# Designing a minibinder against a Streptomyces MazG domain protein

Our target is the NTP pyrophosphohydrolase MazG putative catalytic core domain-containing protein from Streptomyces.

The target sequence, possibly a single domain: MVSRPPENWRVWMAQVARDVEAGILEPDCDGATEMYPESLLRATDSALEAFEAEVRGLLEPTDDEVLGAVARVVLALNAVDGDASHGGAGYCTEEREQLCEYIDLTLGEHGVDVAPLAGRRGIDRAEITDAWRDW

The starting binder: GELTPSQMKIFLTTKLKLMFFFREIDKKTDKRVSATEVRETRENQRAYIDAVLAIVYEKLIAQ

Every structure and outcome here is a computed prediction, untested by experiment.

## 1. R23→E

We begin with R23→E, and this variant is predicted to bind more weakly than the starting design. In the binder's first helix, R23 lies against target M35 and C92, hydrogen-bonds to the backbone of G90 and forms a salt bridge with E95. With glutamate, the binder cannot be placed reliably, so we can only infer that a negative charge is unwelcome beside E95. The starting design remains the current lead.

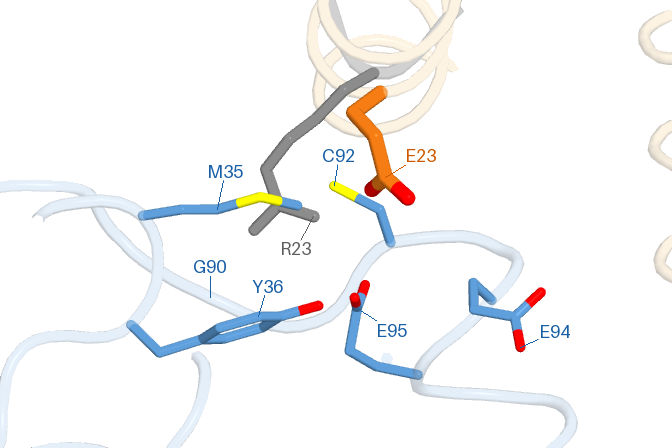
R23→E near target M35, G90, C92 and E95, with the old side chain gray, the new one orange and target residues blue. Each close-up shows one of several predicted models, with close polar atoms joined by dashes; the text counts only contacts that most of the models share.

## 2. R23→I, D26→Y and R32→H

Here is the call for R23→I, D26→Y and R32→H together: predicted binding is far down. In the current lead, binder D26 hydrogen-bonds to target T93, while R23 and the loop residue R32 pair with target E95 and D134. All those charged side chains are replaced, and the variant's position becomes uncertain. We cannot single out a culprit, and we keep none of the changes.

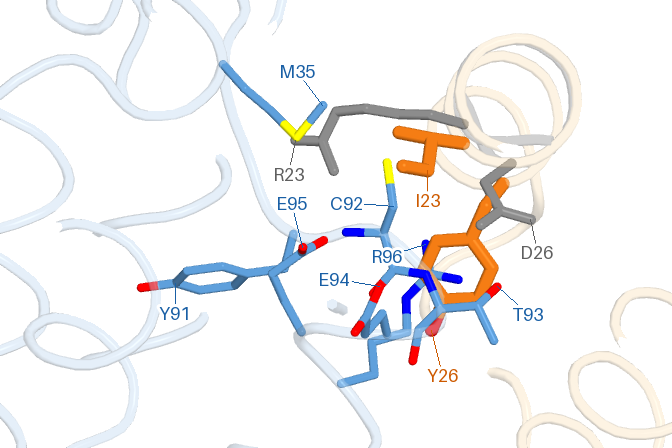
R23→I and D26→Y, laid onto the earlier design's pose, near target M35, C92, T93 and E95.

## 3. A35→M

With A35→M, the modelled interaction is reinforced. This position in the binder's second helix keeps its backbone hydrogen bond to target D130. But where alanine touches target A126, methionine reaches R96, E97, C100 and R133, and binder R39 takes over the contact with A126. The long, flexible side chain probably fills space against the cysteine and the carbon stems of its charged neighbors. This becomes the current lead.

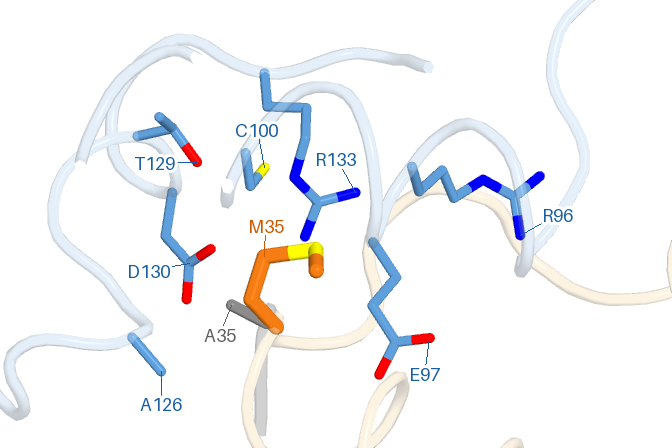
A35→M among target R96, E97, C100, A126, D130 and R133.

## 4. F20→Y, S34→A and R42→S

The verdict on F20→Y, S34→A and R42→S is essentially unchanged predicted binding. Binder Y20 keeps the contacts with target A32 and M35 and adds hydrogen bonds to the backbone of C29 and A32. Binder S42 trades arginine's salt bridges with target E94 and E97 for a hydrogen bond to E97, while position 34 only grazes the target either way. Gains and losses may cancel, or each may be small. The current lead stays.

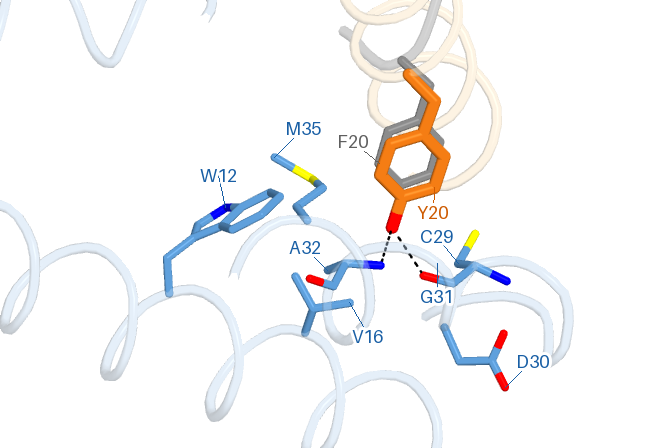
F20→Y beside target C29, G31, A32 and M35.

## 5. F20→L

Now we evaluate F20→L, and this binder is expected to bind about as strongly as the current lead. Phenylalanine rests against target A32 and M35, whereas leucine reaches only A32. Apparently this hydrophobic patch does not require an aromatic ring. We carry on with F20.

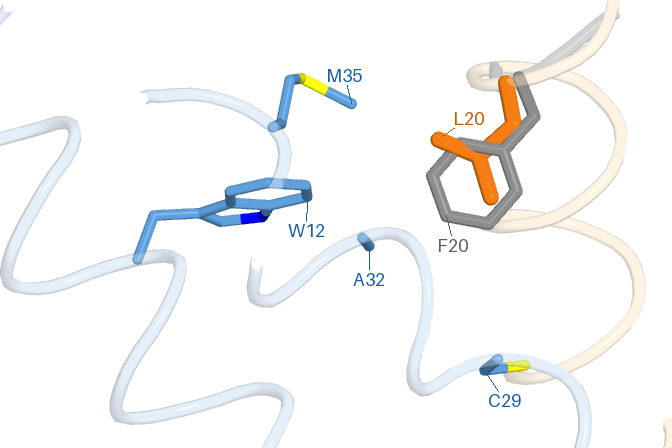
F20→L near target W12, C29, A32 and M35.

## 6. T13→K, D26→Q and K31→H

For T13→K, D26→Q and K31→H, the call is that computed binding is sharply down. Beforehand, binder T13 hydrogen-bonds to the backbone of target E26, binder D26 bonds to target T93, and binder K31 pairs with target D81 while leaning on W135. Afterward there is no trustworthy arrangement to inspect. Crowding at position 13 or disrupted polar contacts could be responsible, but we cannot separate them. The variant is dropped.

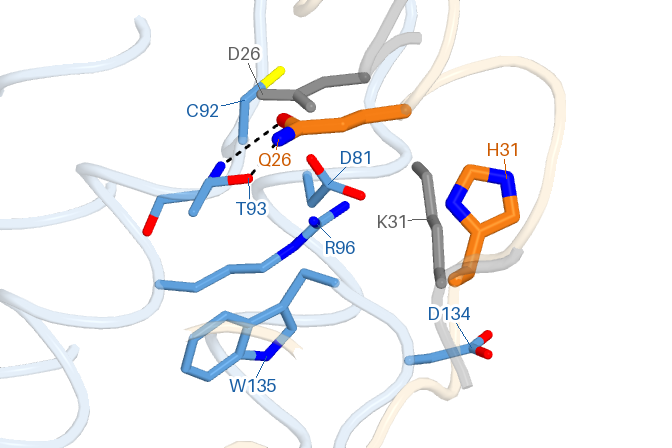
K31→H and D26→Q near target D81, C92, T93 and W135.

## 7. T36→R

After T36→R, the predicted interaction is largely undisturbed. In the binder's second helix, threonine hydrogen-bonds to target E127, while arginine merely brushes it. Notice that placing a positive charge near a glutamate does not guarantee a salt bridge. We keep T36.

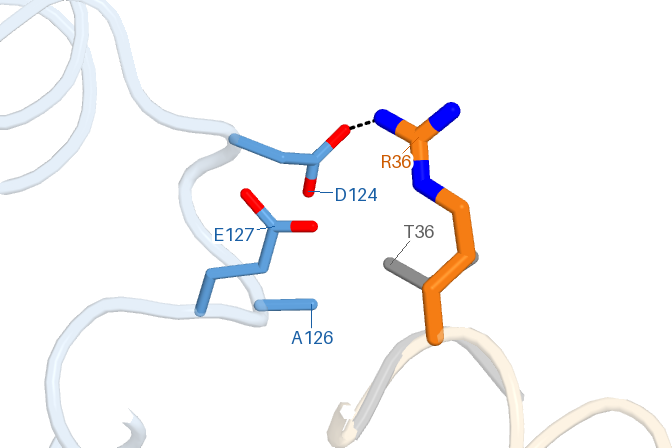
T36→R beside target D124, A126 and E127.

## 8. T13→S

The verdict on T13→S is improved predicted binding. Serine retains the hydrogen bond to the backbone of target E26 but, lacking threonine's methyl group, no longer touches C29. Meanwhile, target E26 switches its salt bridge from binder K9 to binder K17. Perhaps the smaller residue lets the first helix settle more comfortably. S13 joins M35 in the current lead.

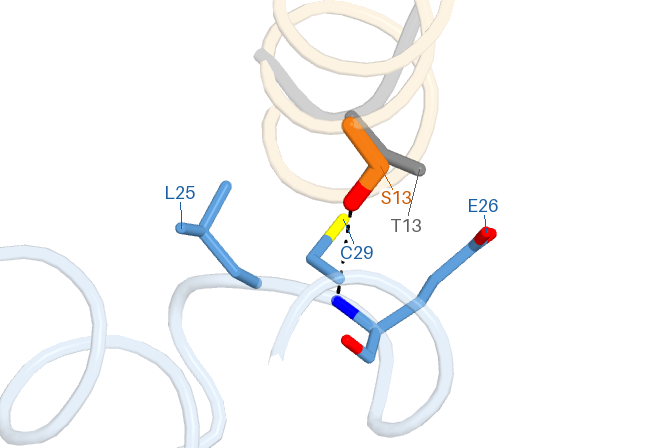
T13→S against target L25, E26 and C29.

## 9. R42→A

We evaluate R42→A and find a binder predicted to hold about as strongly as the current lead. From the second helix, arginine lies along target T93, E94 and E97 and forms salt bridges with the glutamates. Alanine scarcely reaches this surface, and binder K31 also loses its backbone hydrogen bond to target R133. The contacts do not explain why this costs so little. R42 stays.

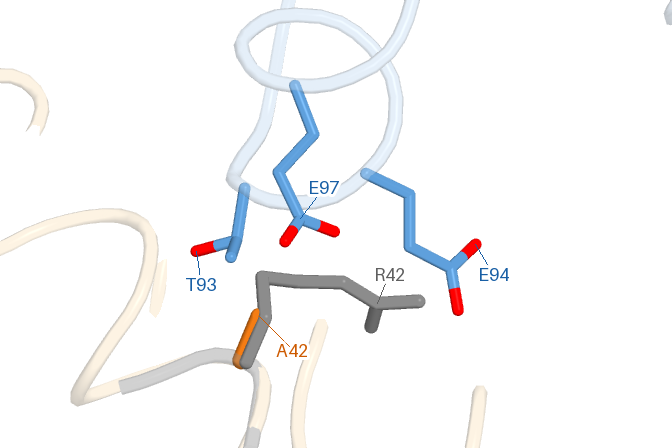
R42→A facing target T93, E94 and E97.

## 10. S13→T, M35→A and V38→I

Here is the call for S13→T, M35→A and V38→I: modelled binding is down by a wide margin. Binder position 35 withdraws from target R96, C100 and R133, and target E26 pairs with binder K9 again in place of K17. Binder I38 adds target E97 to valine's contacts with T93 and R96. Undoing both earlier gains is the likely cause, although this variant alone cannot clear isoleucine. We keep the current lead.

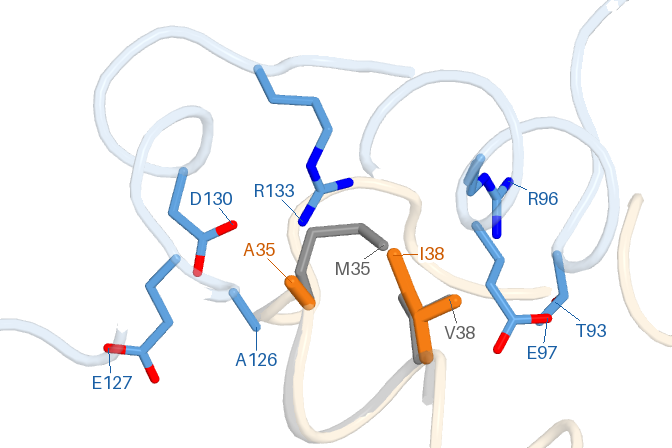
M35→A and V38→I near target T93, R96, E97, A126 and R133.

## 11. R23→Q

Due to R23→Q, the predicted interaction is undermined. Glutamine still sits against target M35 and C92, but loses the salt bridge with E95 and the hydrogen bond to the backbone of G90. Binder R42 also lets go of target E94, while binder R39 pairs with target E97. Filling the space seems insufficient without arginine's charged tip, so R23 stays.

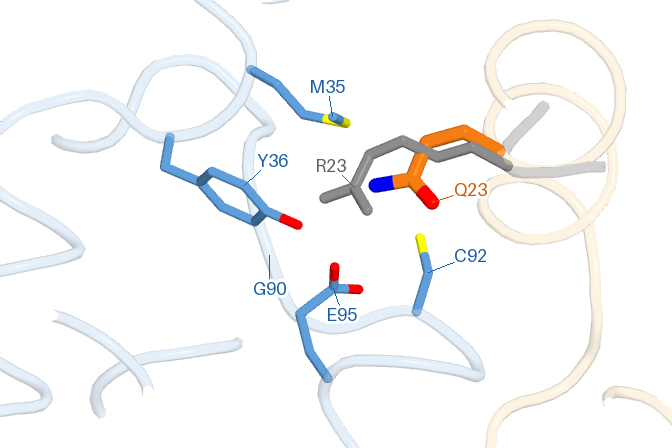
R23→Q among target M35, G90, C92 and E95.

## 12. R23→N

The verdict on R23→N is reduced computed binding. Of arginine's target partners, the short, neutral asparagine keeps only C92. Glutamate, glutamine and asparagine have now each fallen short, which suggests that this site rewards long reach combined with positive charge. The current lead is unchanged.

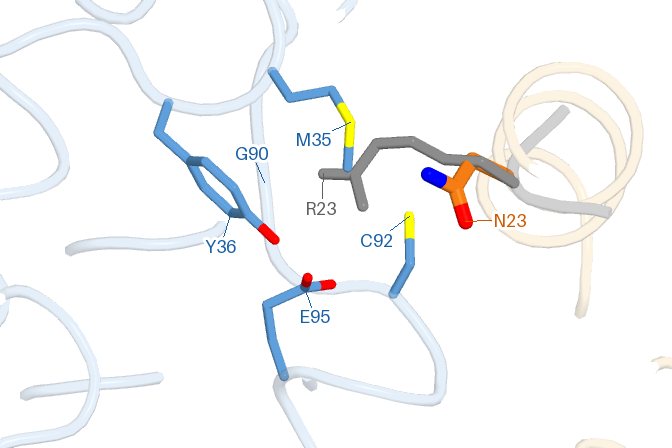
R23→N with target M35, G90, C92 and E95 around it.

## 13. K17→T

Next we evaluate K17→T, and this binder is predicted to bind far more weakly than the current lead. Lysine extends from the first helix to bridge target E26 and D28, whereas threonine makes no lasting contact. Since this is the only change, we can reasonably infer that the link to this acidic patch is an anchor. We keep K17.

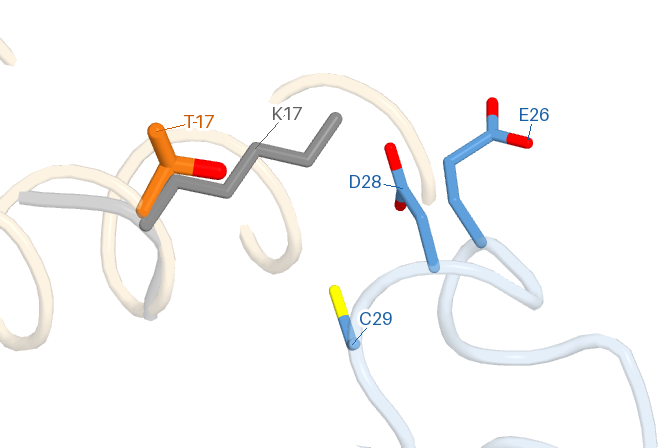
K17→T opposite target E26, D28 and C29.

## 14. V38→I

The call for V38→I alone is that predicted binding is roughly flat. Valine, in the second helix, touches target T93 and R96. Here isoleucine touches only T93, and binder D26 loses its hydrogen bond to that residue's backbone. This tolerance points to the reversions as the main trouble in variant 10. V38 remains.

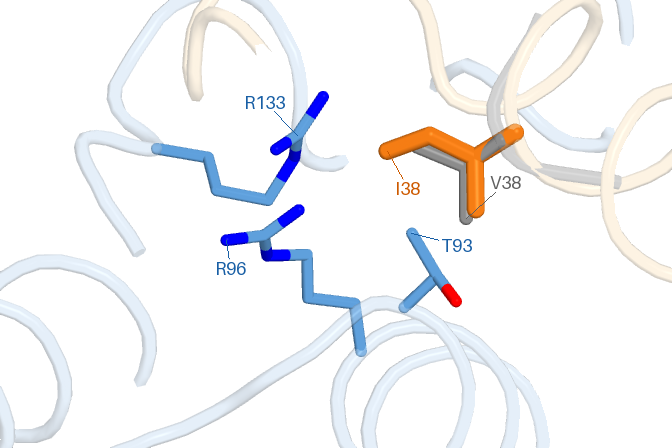
V38→I near target T93, R96 and R133.

## 15. M19→R

With M19→R, the computed strength of the interaction is about the same. Methionine, in the first helix, only skims target W12 and E94. Arginine settles against both, forms a salt bridge with E94 and hydrogen-bonds to target Y36. These richer contacts do not account for the flat result, though the cost of stripping water from charged groups may offset them. The change is not carried forward.

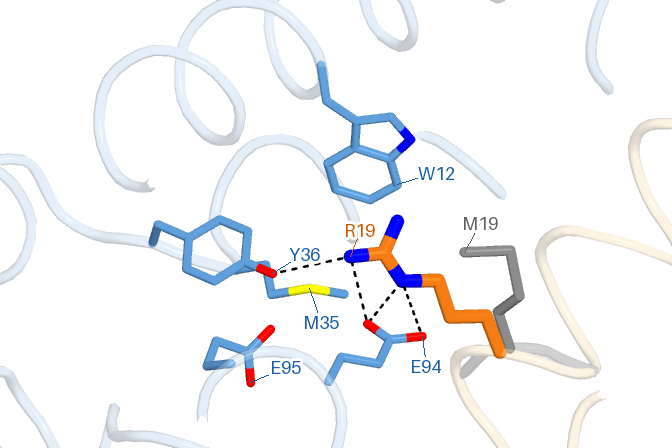
M19→R beside target W12, Y36 and E94.

## 16. K17→R

The verdict on K17→R is practically unchanged predicted binding. Arginine bridges target E26 and D28 just as lysine does. Set beside the threonine result, this suggests that a long, positive side chain is what counts here. The current lead keeps its lysine.

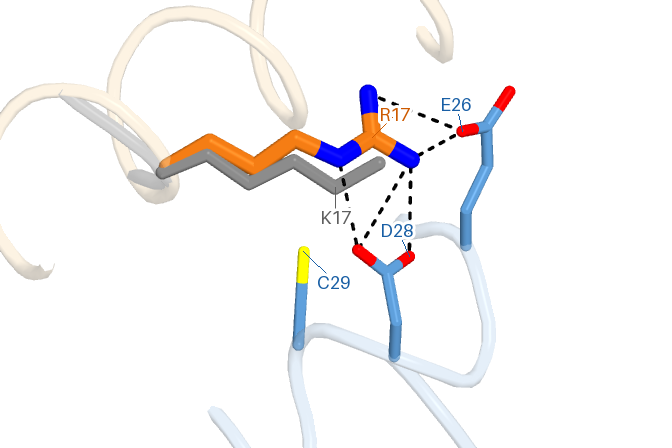
K17→R facing target E26, D28 and C29.

## 17. F20→M, T29→S and Q45→R

We evaluate F20→M, T29→S and Q45→R, and this binder is predicted to bind more strongly than the current lead. Binder M20 preserves the contacts with target A32 and M35, and binder L16 now reaches A32 too. Loop position 29 has no persistent target contact before or after. In the second helix, R45 hydrogen-bonds to target T93, which glutamine hardly reaches.

Elsewhere, target E97 shifts its salt bridge from binder R42 to R39, and binder K31 loses its backbone bond to target R133. Closer packing or the new hydrogen bond may help, but no change is isolated. All three go into the current lead.

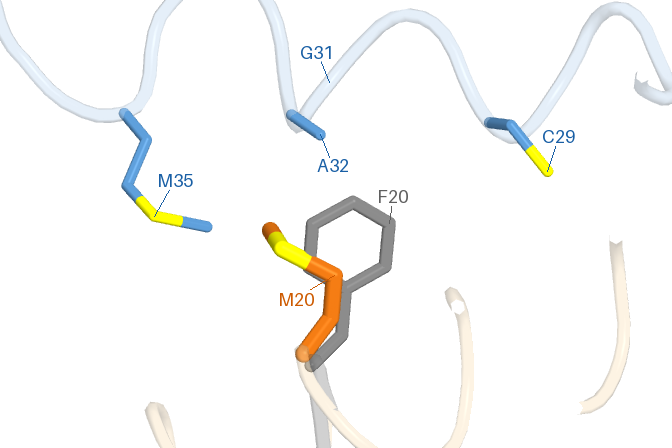
F20→M against target C29, G31, A32 and M35.

## What this target wants from a binder

Variant 17 is the best design overall, with predicted binding far better than at the start. It carries T13→S, F20→M, T29→S, A35→M and Q45→R.

Its sequence: GELTPSQMKIFLSTKLKLMMFFREIDKKSDKRVSMTEVRETRENRRAYIDAVLAIVYEKLIAQ

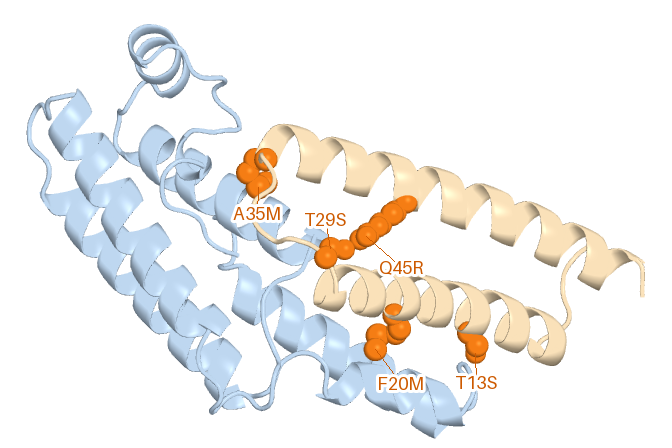
The whole final complex, with the target pale blue, the binder pale orange and the side chains that differ from the start as orange spheres.

The predictions favor long, positive side chains on the binder's first helix: lysine or arginine at 17 for target E26 and D28, and arginine at 23 for target E95 and the G90 backbone. They prefer a small serine at 13 and accept several hydrophobic shapes at 20. On the second helix, they favor methionine over alanine at 35, reaching toward target R96, C100 and R133.

The best design also keeps binder D26 against target T93, and binder K31 and R32 against target D81 and D134. Retaining them looks prudent, although they are changed only in combinations. Binder positions 19, 36, 38 and 42 tolerate the replacements tried.

What the predictions discourage is losing the positive charge at 17 or 23, or shrinking position 35. They also give us no reason to chase contacts for their own sake, since a salt bridge gained at 19 or lost at 42 leaves modelled binding about where it was.